The starting design is a 70-residue minibinder that lays the face of a β-sheet against a DUF222 domain-containing protein from Mycobacterium.

Target sequence: MRNLLFAQPEAPPPPAAIEIIGALEQARLLLGDGPGLAKHHAIDWVDGWPCYCLVAAITHASRTKQIRDAAIQAVMRALPGALIAKGLRPSSCRRIEDFNDHPSTTVEDAKTVLQRAKSYAGSVAA

Starting binder: QNILAKARYKDKNGKDVTEDAFIFEDGDAILFFKERIPRPESATVIFPDGTEKEVPVESEYDGEYATVKV

Every structure and binding outcome here is computed rather than measured.

The binder's F22, F24 and F32 cover a largely helical patch around the target's A56 and T59, while its N2 hydrogen bonds to nearby target backbone. Each design mutates the best so far, the incumbent, and only improvements carry forward.

## Design 1: F24Q and E64R

The binder's F24 rests against the target's T59, S62 through K65, and R68, while E64 forms a salt bridge with target R95. Introduced into the incumbent, F24Q and E64R produce a large loss in predicted binding. No reliable pose emerges. Removing such a well-connected ring is a plausible cause, though the charge reversal may contribute.

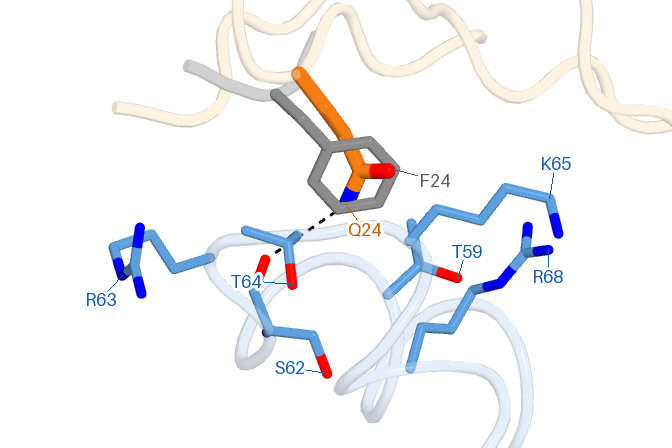
F24Q beside target T59, S62 through K65, and R68, with the old side chain gray, the new one orange and target residues blue. Only one of the repeated predictions is pictured each time, with dashes for its possible hydrogen bonds; the text counts only contacts that most of the models share.

## Design 2: Q1D and E64Y

The binder's Q1 has no steady contact, and E64 sits between the target's attractive R95 and repulsive E97. Given Q1D and E64Y, predicted binding stays about level. D1 remains free, and Y64 leans on E97. Relieving the repulsion may offset the lost salt bridge.

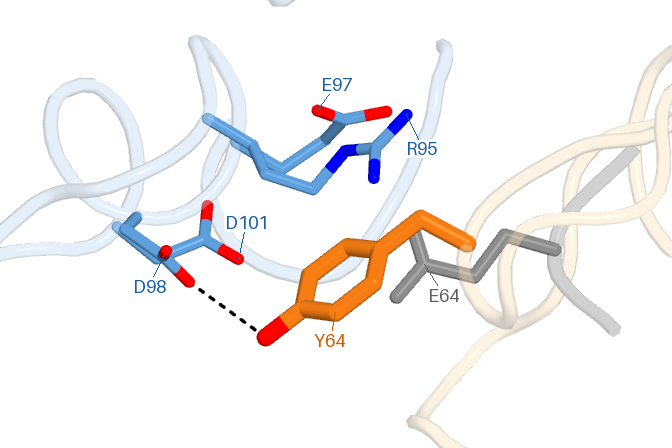
E64Y with target R95, E97, D98 and D101.

## Design 3: N2D and F32W

The binder's N2 hydrogen bonds to the backbone of target T59, H60 and S62, and F32 covers target A42, V55 and A56. With N2D and F32W, modelled binding worsens. W32 adds contact with T59, but D2 loses the hydrogen bonds. Aspartate lacks asparagine's amide donor, which may explain the loss.

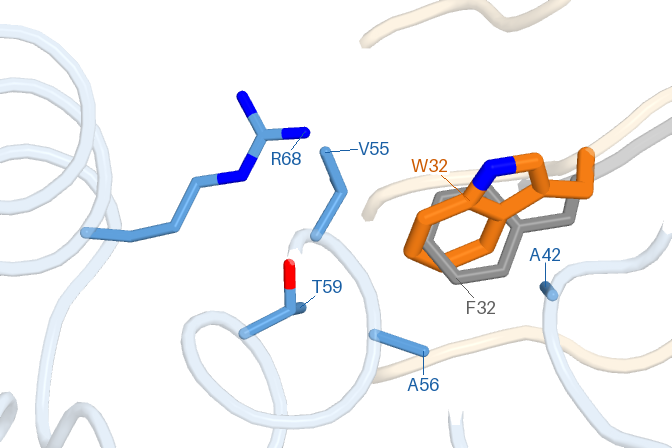
F32W with target A42, V55, A56, T59 and R68.

## Design 4: N2Y and F22Y

Alongside N2's hydrogen bonds, the binder's F22 lies against target A56, T59 and H60. N2Y and F22Y produce a loss in predicted binding. Both tyrosines hydrogen bond to H60, but the pose shifts and the bonds to T59 and S62 disappear. The larger side chains probably fit less neatly.

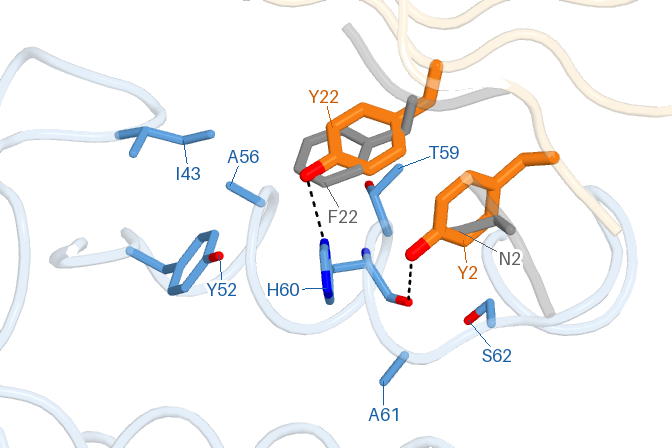
F22Y and N2Y with target residues including A56, T59, H60 and S62.

## Design 5: I30H and Y65H

The binder's I30 touches target T59 and K65, and its Y65 touches target R68. Computed binding, given I30H and Y65H, stays roughly level. H30 keeps T59, while H65 meets the target's V55 and hydrogen bonds to its E97. The gains and losses seem to cancel.

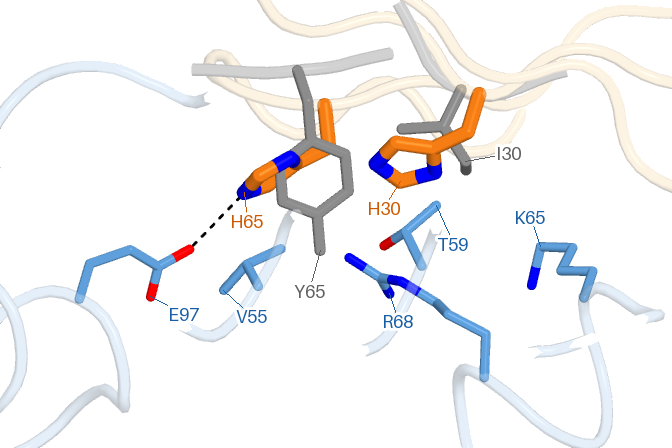
I30H and Y65H with target V55, T59, K65, R68 and E97.

## Design 6: F22N and E64S

F22N and E64S replace the ring over target A56, T59 and H60 and the acid paired with target R95. Predicted binding worsens. N22 retains only T59, and S64 grazes target E97. Since design 2 tolerated losing the salt bridge, the missing ring is the likelier cause.

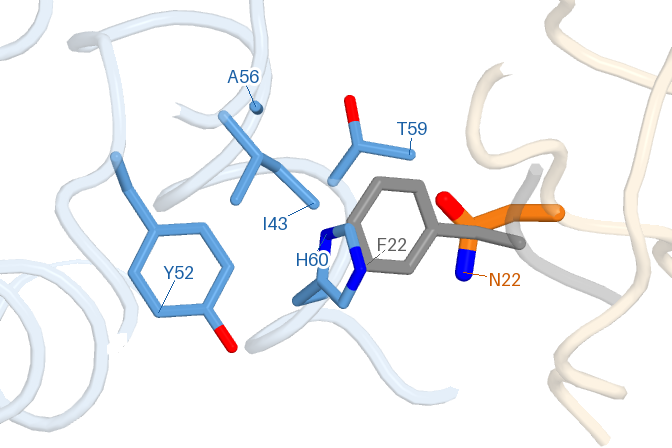
F22N with target I43, Y52, A56, T59 and H60.

## Design 7: F24D and E64F

The binder's F24 nestles against the target's S62 to T64 loop, and E64 pairs with target R95. F24D and E64F produce a large loss in predicted binding, and the binder cannot be placed with confidence. As in design 1, a polar side chain seems a poor substitute for F24, though position 64 again changes too.

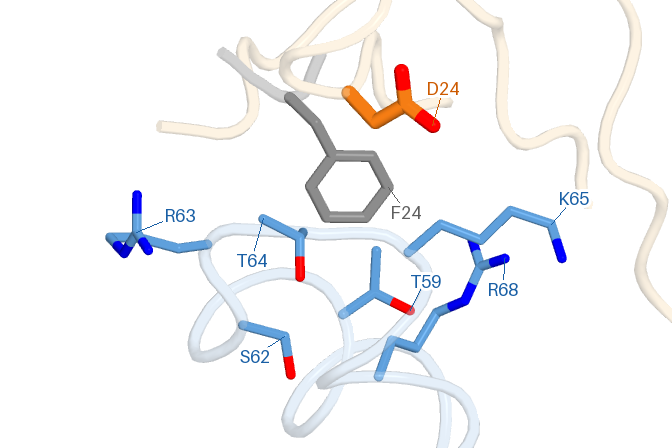
F24D with target T59, S62 through K65, and R68.

## Design 8: K6M and E25S

The binder's K6 just brushes target W45, and E25 rests on target R63. Given K6M and E25S, modelled binding drops sharply. M6 has no steady partner, and S25 hardly reaches R63. Losing an acid beside an arginine may matter, but these small contact changes do not explain so large a drop.

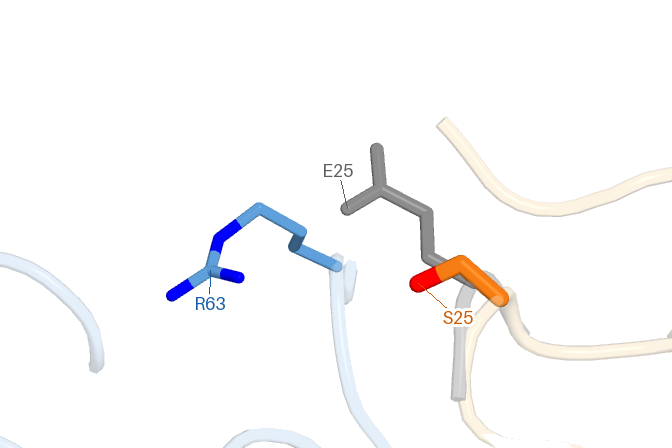
E25S with target R63.

## Design 9: Q1W and F22Q

Q1W changes the binder's unengaged first residue, and F22Q removes the ring over target A56, T59 and H60. Predicted binding worsens. W1 reaches target H60 and A61, while Q22 hydrogen bonds to the backbone of A56 but leaves H60. These additions apparently cannot replace phenylalanine's packing.

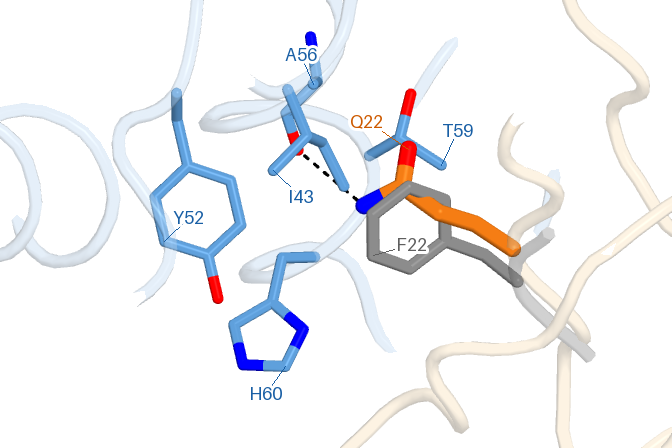
F22Q with target I43, Y52, A56, T59 and H60.

## Design 10: D20T

The binder's D20 touches the target's I43 and hydrogen bonds to its W45. D20T produces essentially no net change in predicted binding. T20 gives up that bond and sits against target A42 and I43, so extra packing may compensate.

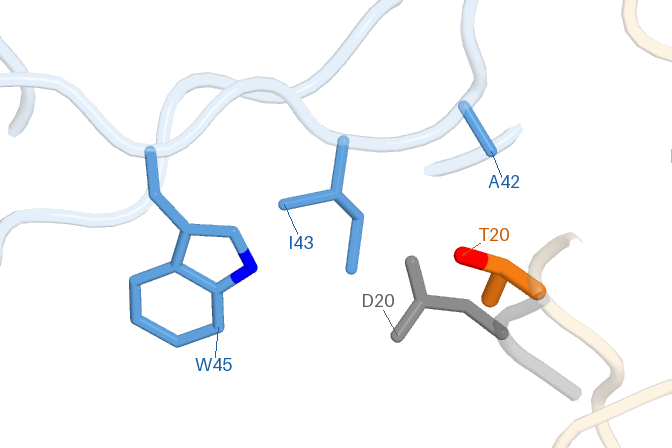
D20T with target A42, I43 and W45.

## Design 11: N2S and T67D

The binder's N2 bonds to the backbone of target T59, H60 and S62, and T67 touches target K65. Given N2S and T67D, predicted binding rises sharply, making this the incumbent.

S2 still hydrogen bonds to T59, and its own backbone now pairs with that of H60 and S62. D67 forms a salt bridge with K65. Serine may let the chains approach more closely, while aspartate suits a basic patch, but neither mutation is tested alone.

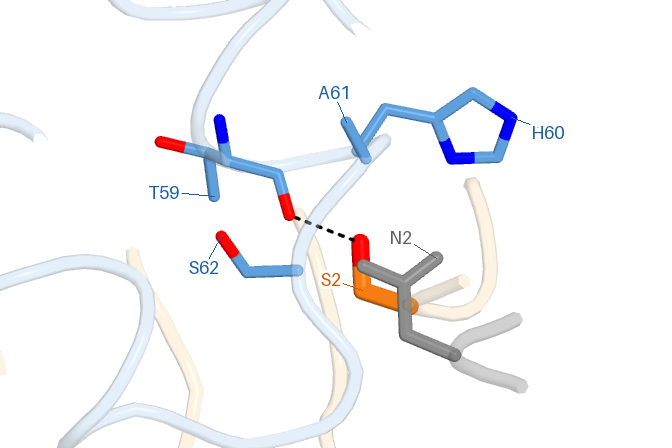
N2S with target T59, H60, A61 and S62.

## Design 12: K34N

K34N shortens a binder loop residue that only skims target H41. Computed binding worsens. N34 makes no lasting contact, and losing so faint a touch does not clearly account for the result.

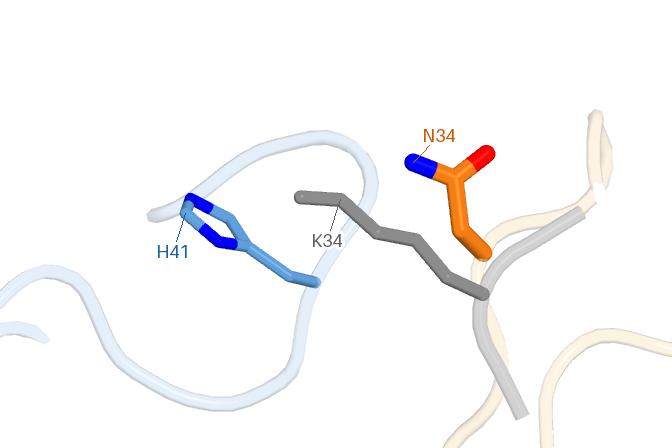
K34N with target H41.

## Design 13: I30T

In the incumbent, I30 lies against target T59, K65 and R68. I30T produces a gain in predicted binding and carries forward. T30 hydrogen bonds to R68, and the binder's E25 gains a backbone bond with target R63, although D67 loses its salt bridge to K65. Threonine keeps isoleucine's strand-friendly branching and adds a hydroxyl, which probably suits these charged neighbors.

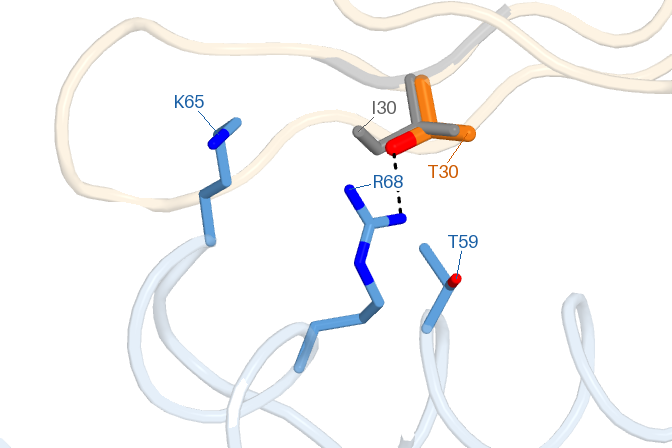
I30T with target T59, K65 and R68.

## Design 14: I37S and R39K

I37S and R39K alter two binder loop residues with no stable hold on the target. Predicted binding improves, and both join the incumbent. Neither new residue engages the target, but the binder's nearby R36 gains a salt bridge with target D98. The effect may be indirect, through the loop's shape.

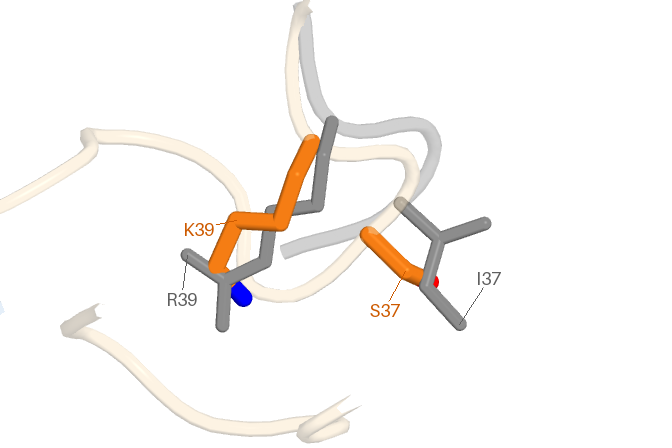
I37S and R39K, with no target residue near enough to draw.

## Design 15: L4Y

The binder's L4 rests on target I43. Given L4Y, modelled binding stays about level, so leucine remains. Y4 also reaches target W45, suggesting that more contact here adds little.

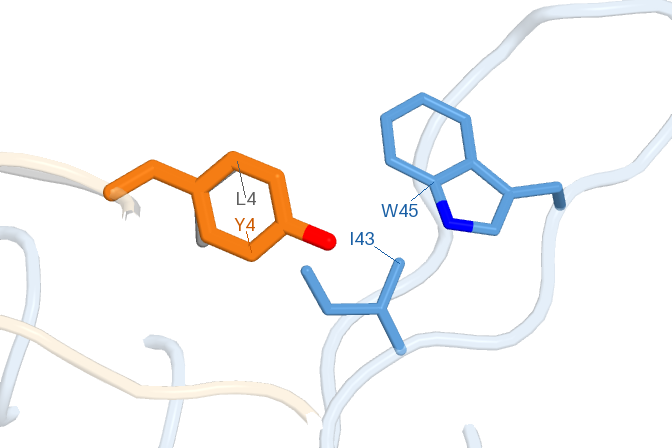
L4Y with target I43 and W45.

## Design 16: F24G and Y65W

F24G strips the ring from beside the target's S62 to T64 loop, and Y65W enlarges a binder residue touching target V55 and E97. Predicted binding worsens. W65 adds target R68 and I72 and hydrogen bonds to E97, but G24 has no steady contact, and the binder's S2 and E25 lose bonds to target backbone. F24 probably supports those bonds as well as packing.

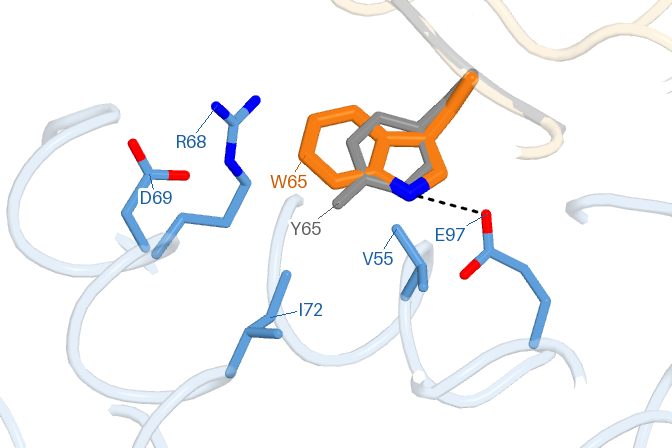
Y65W with target V55, R68, D69, I72 and E97.

## Design 17: Q1S and T30L

The binder's Q1 now touches target H60, and T30 hydrogen bonds to target R68. Q1S and T30L produce a loss in predicted binding. S1 only grazes target H60 through R63, and L30 meets target T59 without bonding to R68. That fits a role for threonine's hydroxyl, though Q1S may share the blame.

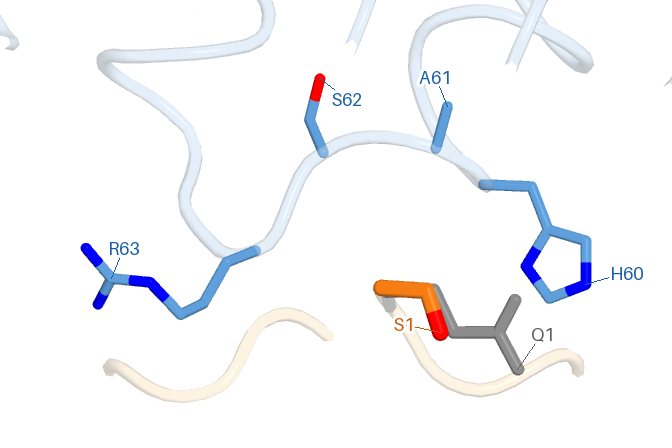
Q1S with target H60, A61, S62 and R63.

## What this target wants

Design 14 is the best overall. It carries N2S, I30T, I37S, R39K and T67D, has a confidently modelled interface, and is predicted to bind far better than the start.

Final binder: QSILAKARYKDKNGKDVTEDAFIFEDGDATLFFKERSPKPESATVIFPDGTEKEVPVESEYDGEYADVKV

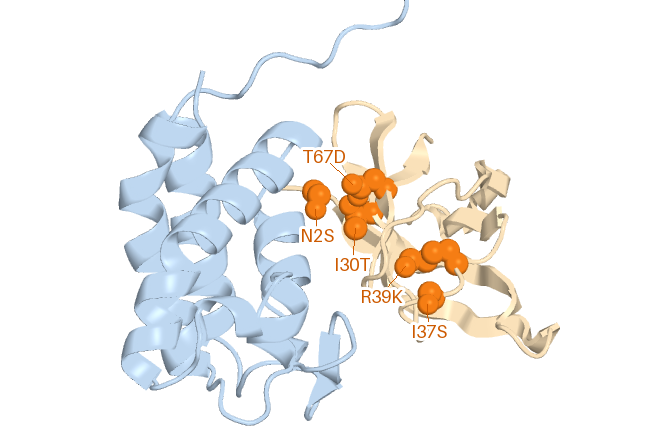
The final complex, with the target pale blue, the binder pale orange and mutated side chains as orange spheres.

The predictions favor an aromatic center, with the binder's F22, F24 and F32 covering the target around A56, T59 and the adjoining loop. Around it they favor small polar residues: serine at binder position 2 against the target's backbone, and threonine at 30 bonding to target R68. Complementary charges complete the final model, with binder E25 meeting target R63, binder D67 meeting target R68, and binder R36 meeting target D98 and D101. Binder positions 4, 20, 64 and 65 tolerate some change.

The predictions argue against replacing F22 or F24, or placing aspartate or tyrosine at 2 or leucine at 30, although each was tried alongside another mutation. They also disfavor K34N and the K6M and E25S pair, so even lightly engaged residues deserve caution.